# Reshaping a minibinder against a PilZ domain

The surface covered by this binder was a stretch of beta strands on a PilZ domain-containing protein from an Acidobacteriota bacterium. It offered a patch of small and branched hydrophobic side chains, bordered by charged residues and a short loop. The binder was a helical miniprotein of 79 residues.

Target sequence: MHPGSVNLKSESPAHPTNKSDPDRRGATRYYFAAIAEIIDLDKPGELVSVTRDLSTSGCFVKTTTPFPTGTLVRIRITHSGAEFAAIGHVTANVTPTGMGIVFTEIESNDRAILEGWLADPLSNPPD

Starting binder: MRRRRRRRRKARILRILRRIYIIVVGGDPGIIDYDAILRRLRRIFDDIIENDNDEELIEIVVELYQLTLRKRRAQRAAQ

Predicted structure:
């Protein structure tokens, strides 16, 4: 008799839980709630949403009106008084409840902000 | 006791958001500093996430943020 895993999250194939694999070059995803402004760069369109998770290479944002896969976007994410911006595109991970975005162009100052957020849960506290 | 304190905090946050809404909707668009309002909304959002995680408050902030962005865009197009 075996109760098994009663728990909480089973493996999510689309979003790895806070595990990291030092032998891989993938980015660890963290549950992370922040306001995101997403601007469609191919045609008029913008969206304000809240992120579900964030990594150094992308995020998933919660929306019932996702952009199509492949849409080129500019995204701005704000947290703790700092702002991260990047160019990217909507990934194949599009559902009725949200969309994945991969970051394809990040300037060095923005990368440092993003890495600071993910390295320390208390990084950059607001004042 | 703790329910009463939480209700008072939520009511205070709602009053702040209502005041921001009145400024954004009814204020003089020629003099409103929408960037300052957006910065204040981001601080309120972070505070809600850290202390309340209240879905109703989050939705109100996000909607007001989006409205403020639309007003800023209209202000810039008129100038």
């Amino acid at each position: 008799m075996h109760p098994g895993s009663v728990n909480l999250k089973s493996e999510s194939p689309a979003h790895p839980t806070n595990k990291s694999d030092p032998d891989r070059r993938g980015a660890t995803r963290y549950y992370f709630a922040a306001i995101a402004e997403i601007i469609d760069l191919d045609k008029p369109g913008e969206l304000v949403s809240v992120t579900r998770d964030l990594s150094t290479s992308g995020c998933f944002v919660k929306t019932t009106t996702p952009f199509p896969t492949g849409t080129l976007v500019r995204i701005r994410i704000t947290h703790s008084g700092a702002e991260f911006a990047a160019i990217g595109h909507v990934t194949a991970n599009v559902t009725p409840t949200g969309m994945g975005i991969v970051f394809t162009e990040i300037e060095s100052n923005d990368r440092a902000i993003l890495e600071g957020w993910l390295a320390d849960p208390l990084s950059n506290p607001p004042d | 006791m703790r329910r009463r304190r939480r209700r008072r905090r939520k009511a205070r946050i709602l009053r702040i958001l209502r005041r921001i809404y009145i400024i954004v909707v009814g204020g003089d668009p020629g003099i409103i500093d929408y960037d300052a309002i957006l910065r204040r909304l981001r601080r309120i959002f972070d505070d809600i996430i850290e202390n309340d995680n209240d879905e109703e408050l989050i939705e109100i902030v996000v909607e007001l943020y989006q409205l403020t962005l639309r007003k800023r865009r209209a202000q810039r197009a008129a100038q």

At the outset, the binder's second helix placed Phe45 on target Ala33, Ala34, Ile35 and Val50, while its third helix laid Tyr65 across target Ile35, Glu37 and Val48. Each new design was made from the best one so far, the current lead, and compared with it. All structures and binding outcomes here were computed, not measured.

Design 1. With F45Y+Q66N+L69A, the binder was predicted to hold the target far less firmly. Binder Phe45 had covered the hydrophobic patch, Gln66 had rested on target Val48, and Leu69 had grazed target Glu37 and Val48. The variant could not be placed reliably. Burying a tyrosine hydroxyl may have been costly, but so may shortening the other side chains.

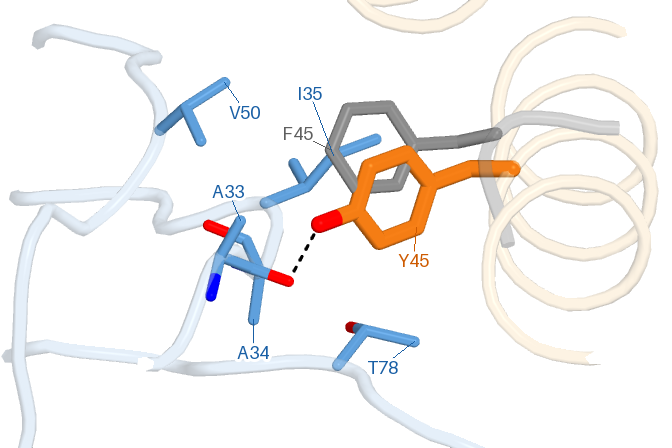
F45Y beside target Ala33, Ala34, Ile35, Val50 and Thr78, with the old side chain gray, the new one orange and target residues blue. Throughout, dashed lines are the polar contacts of just the one model drawn; the text follows the consensus of the predictions, so the two can differ.

Design 2. The binder bearing I22R+I37V+E50A was predicted to engage the target more tightly, and it became the current lead. None of these positions, in the first and second helices, made steady contact with the target before or after, so the contacts did not explain the gain.

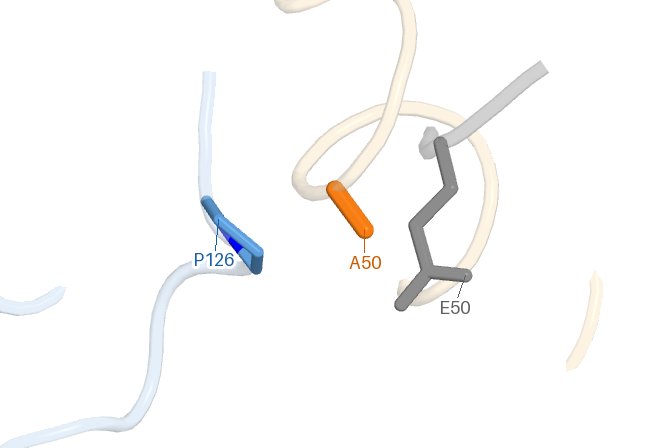
E50A in the binder, shown with target Pro126.

Design 3. E63D+R70Q left predicted binding about as it was, and the changes were not kept. In the binder's third helix, position 63 had no lasting contact with either side chain. Glutamine gave up Arg70's faint touch on target Glu46, which apparently mattered little.

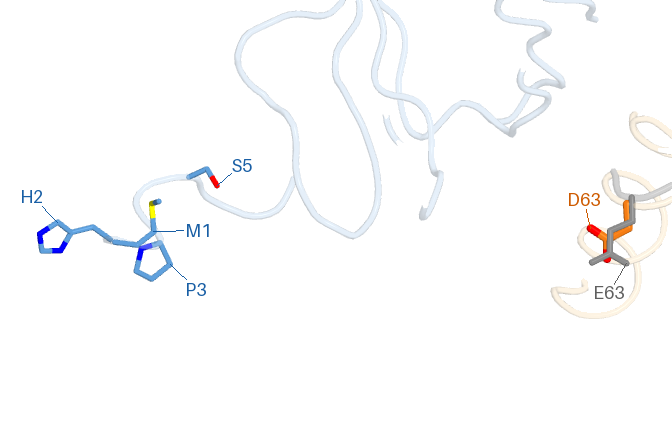
E63D, shown with target Met1, His2, Pro3 and Ser5.

Design 4. As for I58V+E63H, expected affinity hardly moved, and the current lead stayed. Binder residue 58 only brushed target Val50, whether as isoleucine or as the smaller valine, and His63 found no steady partner.

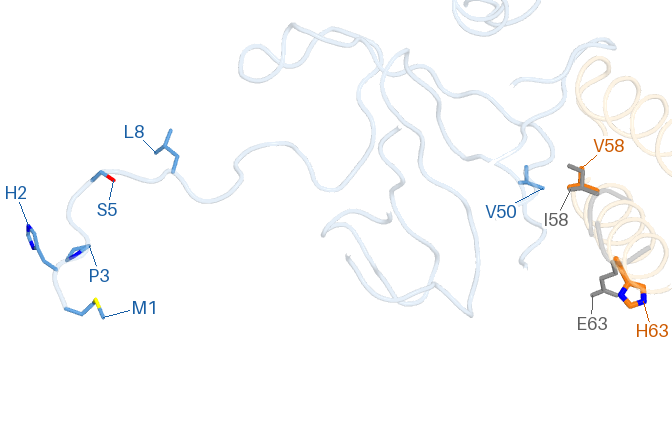
I58V+E63H, shown with target Met1, His2, Pro3, Ser5, Leu8 and Val50.

Design 5. With F45M+L69E, the modelled hold on the target was far weaker, and no dependable bound arrangement emerged. Flexible methionine replaced the flat ring over the hydrophobic patch, while binder Leu69, which lay against target Glu37 in the current lead, became an acid. Poorer packing, charge repulsion or both could have been responsible.

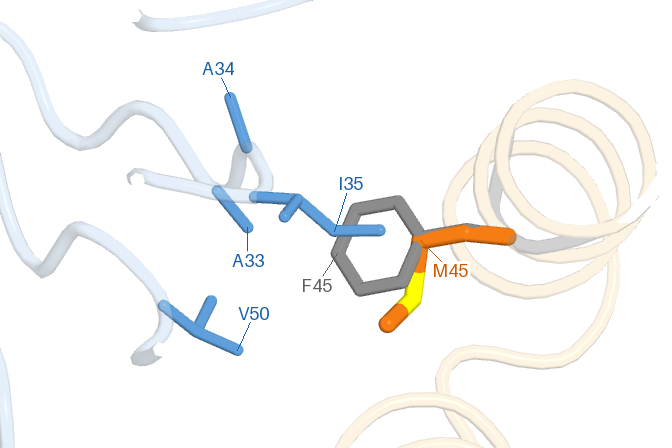
F45M overlaid on the earlier design's pose, with target Ala33, Ala34, Ile35 and Val50.

Design 6. The binder bearing E55H+E63M was computed to engage the target about as tightly as the current lead, and was set aside. Both changes removed acids from the third helix, at positions where neither the old nor the new residues consistently met the target.

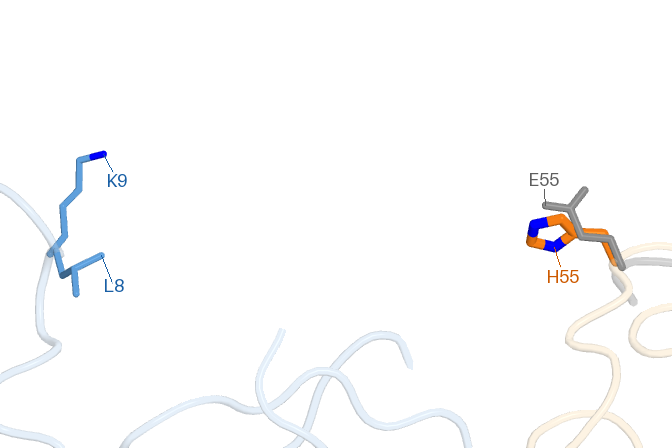
E55H, shown with target Leu8 and Lys9.

Design 7. D46S+E59K greatly weakened predicted binding. Binder Asp46 had formed a hydrogen bond to the backbone of Ser80 in the target's loop, whereas Glu59 had no steady contact. The variant's placement was uncertain. Serine may have been too short to keep that bond, although the charge reversal at position 59 could also have contributed.

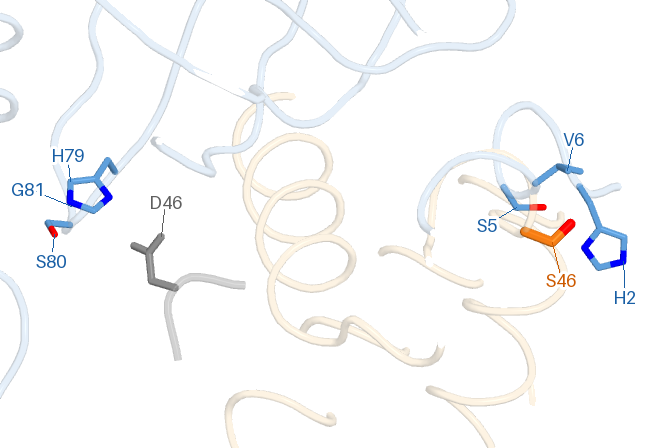
D46S overlaid on the earlier design's pose, with target His2, Ser5, Val6, His79, Ser80 and Gly81.

Design 8. For R7E+V62I, predicted affinity improved, and both changes were carried forward. Binder Val62 had leaned on target Val48. Isoleucine, larger by one carbon, kept that contact and also reached target Ile35 and Val50. Fuller coverage of the hydrophobic patch was the likely reason, since position 7 stayed off the interface, but V62I was never tested alone.

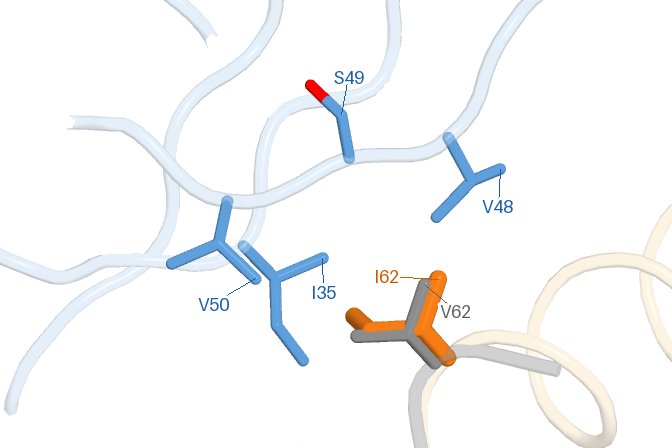
V62I, shown with target Ile35, Val48, Ser49 and Val50.

Design 9. With I20L+R72F, the binder was predicted to hold the target more firmly, making it the current lead. Neither position touched the target steadily before or after. Elsewhere, binder Arg73 gained a salt bridge to target Glu37, while binder Arg42 came near the like-charged target Arg76. The new bridge may have helped, but any such effect of the changes was indirect.

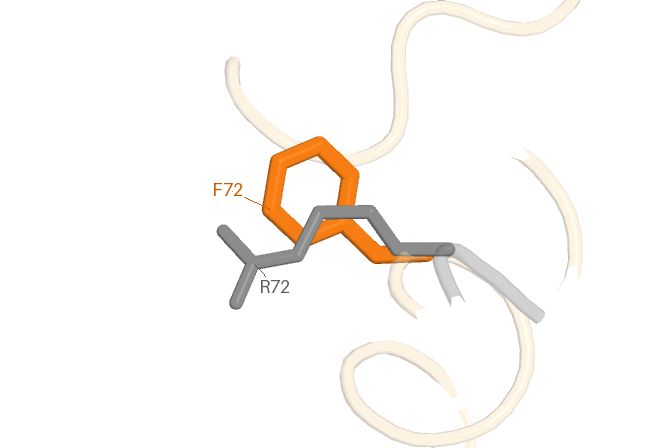
R72F, with no target residue close enough to draw.

Design 10. The binder bearing D46R+I62P was expected to engage the target far less tightly than the current lead, and had no convincing docked position. A long, positive arginine replaced the aspartate bonded to target Ser80. Proline replaced the isoleucine on target Ile35, Val48 and Val50, and may also have distorted the third helix. Either change might have been enough.

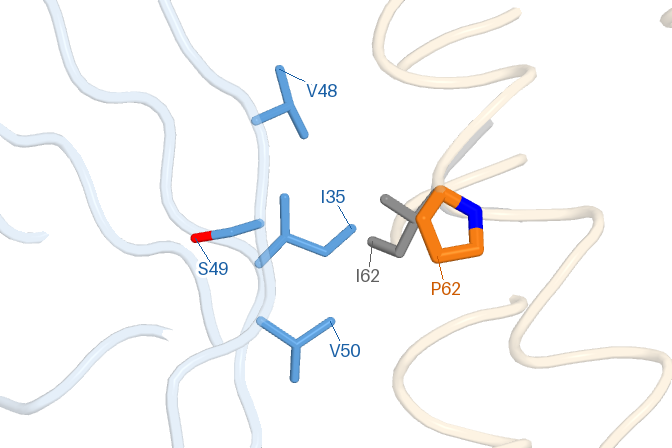
I62P overlaid on the earlier design's pose, with target Ile35, Val48, Ser49 and Val50.

Design 11. I31E+I32V left computed binding essentially unchanged, so the current lead stood. Both residues sat in a binder loop with no regular target contact before or after, which probably explained why even a new charge was tolerated.

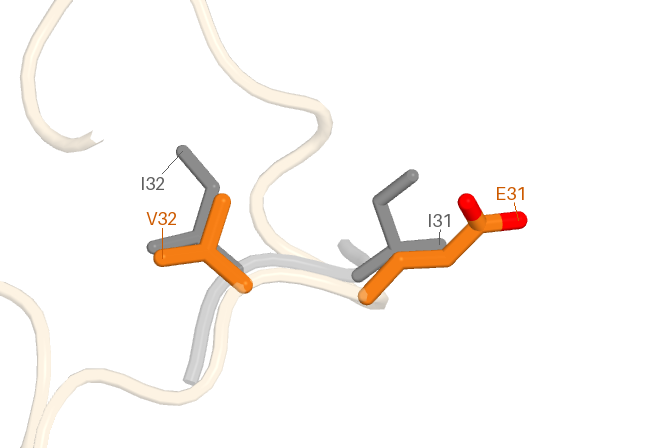
I31E+I32V, with no target residue near enough to show.

Design 12. In the case of F45V+I62D+L69W, predicted affinity fell sharply, and the complex could not be modelled with confidence. The changes shrank binder Phe45, put a charge where Ile62 had met the hydrophobic patch, and added bulk where Leu69 had met target Glu37. Each was a plausible mismatch, and their effects could not be separated.

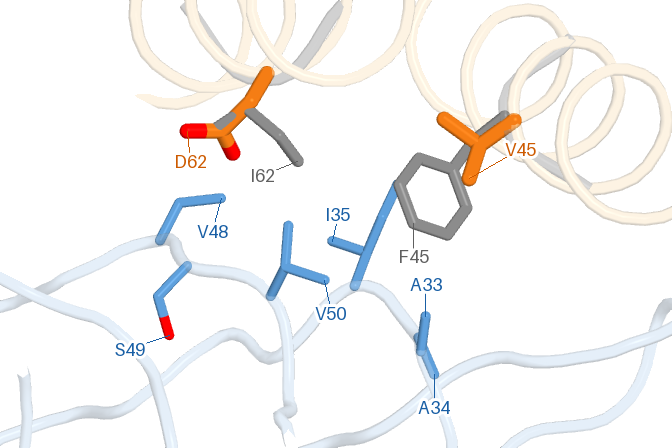
F45V+I62D overlaid on the earlier design's pose, with target Ala33, Ala34, Ile35, Val48, Ser49 and Val50.

Design 13. With R42H+Y65M+R73M, the predicted hold was far less firm. In the current lead, binder Arg42 and Arg73 formed salt bridges with target Glu37, Tyr65 hydrogen-bonded to it, and Arg73 also paired with target Glu46. All of these bonds disappeared and the binder shifted. Its His42 rested on target Ile35, Met65 on target Ile35 and Val48, and Met73 only skimmed target Ile39. Binder Ile49 and Gln66 lost their packing, while Leu69 moved from target Glu37 to Val48. The remaining nonpolar contact apparently could not make up for the lost polar network.

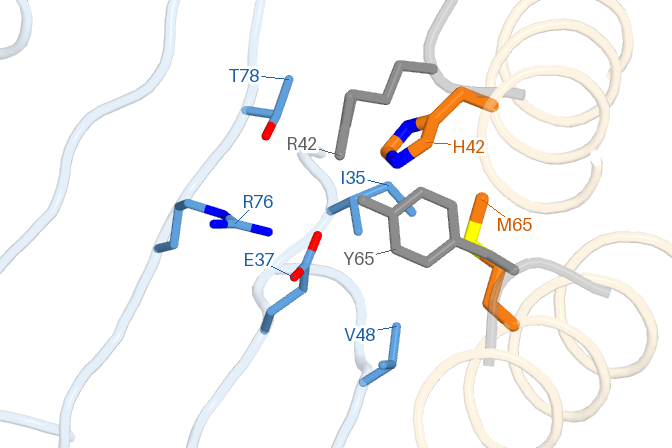
R42H+Y65M, shown with target Ile35, Glu37, Val48, Arg76 and Thr78.

Design 14. The binder bearing R12I+I44T+R70Q was modelled as engaging about as tightly as the current lead, which it did not replace. Positions 12 and 44 remained out of steady contact. Binder residue 70 again lost its light touch on target Glu46, and binder Leu69 now settled against that glutamate.

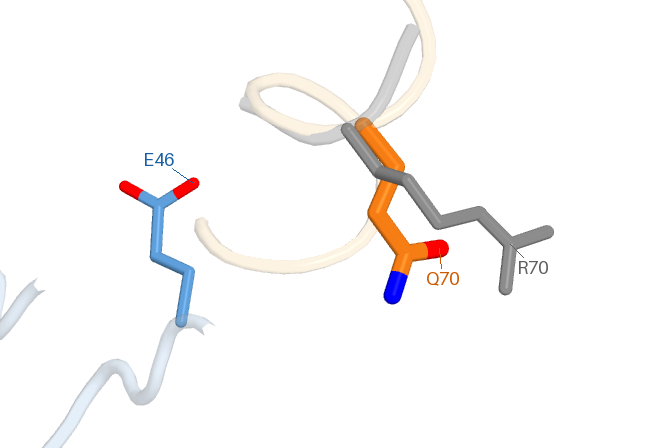
R70Q, shown with target Glu46.

Design 15. R2S+D46E made little difference to predicted binding and was not adopted. The binder's new Glu46 kept the hydrogen bond to the target's Ser80 backbone and added packing against target His79, while binder Arg42 lost its salt bridge to target Glu37. Position 2 had no steady contact. The target's loop therefore seemed to accept an acid of either length.

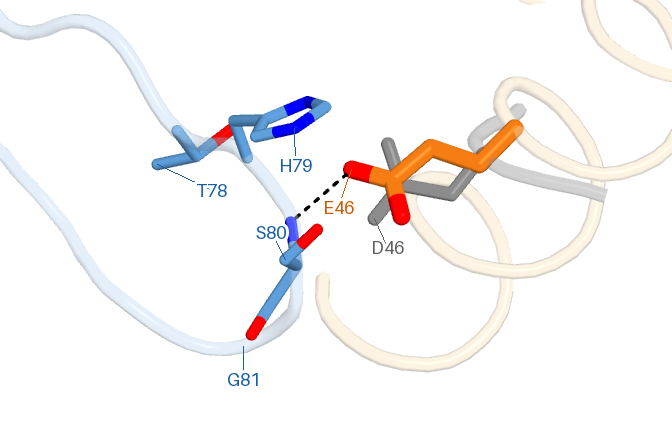
D46E, shown with target Thr78, His79, Ser80 and Gly81.

Design 16. As for L14E+R40E, expected affinity stayed about level, and the current lead was retained. These positions in the first and second helices had no stable target contacts, and the added acids created none.

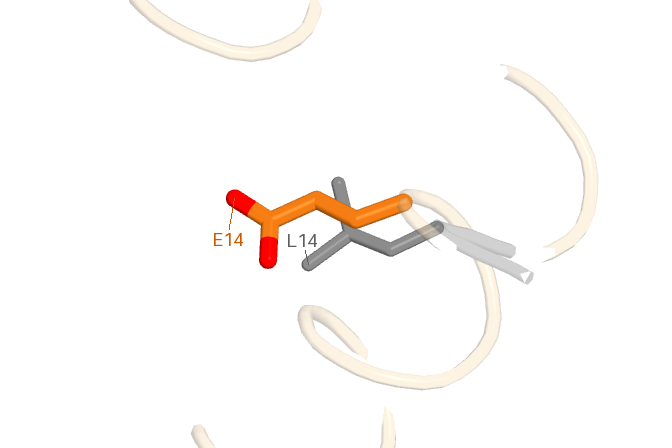
L14E, with no target residue within drawing range.

Design 17. With F45Y+L69S, the binder was predicted to hold the target far less firmly, and no reliable binding position was found. As in design 1, a hydroxyl was added to the ring covering the hydrophobic patch, and binder Leu69, here resting on target Glu37, was shortened. Because both designs altered both positions, tyrosine alone could not be blamed.

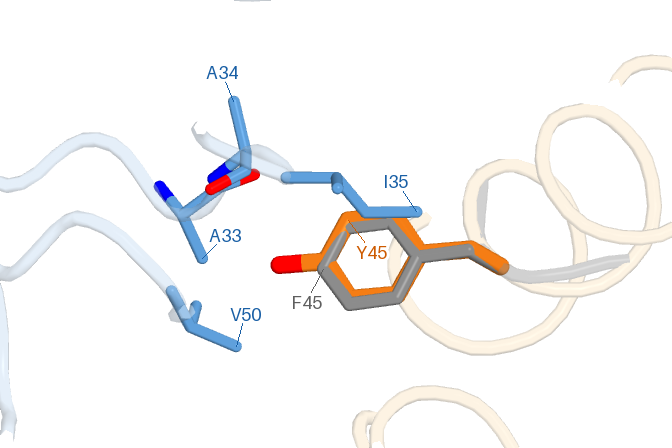
F45Y overlaid on the earlier design's pose, with target Ala33, Ala34, Ile35 and Val50.

The best binder overall was design 9, which carried I22R+I37V+E50A, R7E+V62I and I20L+R72F. Its predicted binding was far better than that of the starting binder, and its interface was modelled with confidence.

Final binder: MRRRRRERRKARILRILRRLYRIVVGGDPGIIDYDAVLRRLRRIFDDIIANDNDEELIEIVIELYQLTLRKFRAQRAAQ

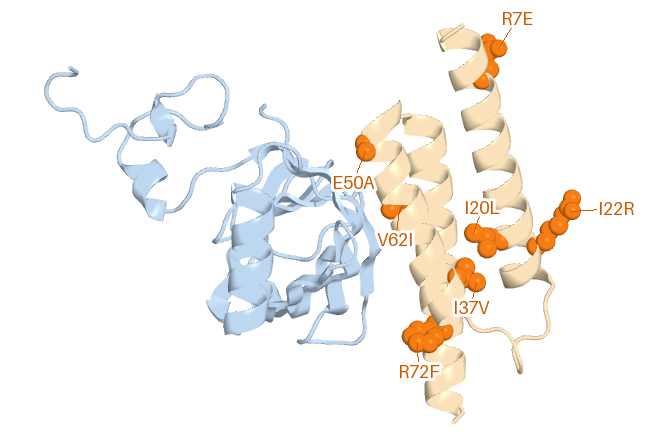
The final complex, with the target pale blue, the binder pale orange and side chains that differ from the start as orange spheres.

Taken together, the predictions favored a hydrophobic center with polar partners around it. At the center, binder Phe45 and Ile62 covered the target strands around Ile35, Val48 and Val50, flanked by binder Ile49, Gln66 and Leu69. At the edges, they favored aspartate or glutamate at binder position 46 for the target's Ser80 backbone, and binder Arg42, Tyr65 and Arg73 as a group for target Glu37 and Glu46.

The predictions disfavored replacing binder Phe45 and Leu69 together, putting an acid or proline at position 62, removing the acid at 46, or stripping away the partners of the target's glutamates, though each warning came from combined changes. Positions outside the interface were mostly tolerant, and some changes there brought predicted gains while the hydrophobic center and its polar rim stayed in place.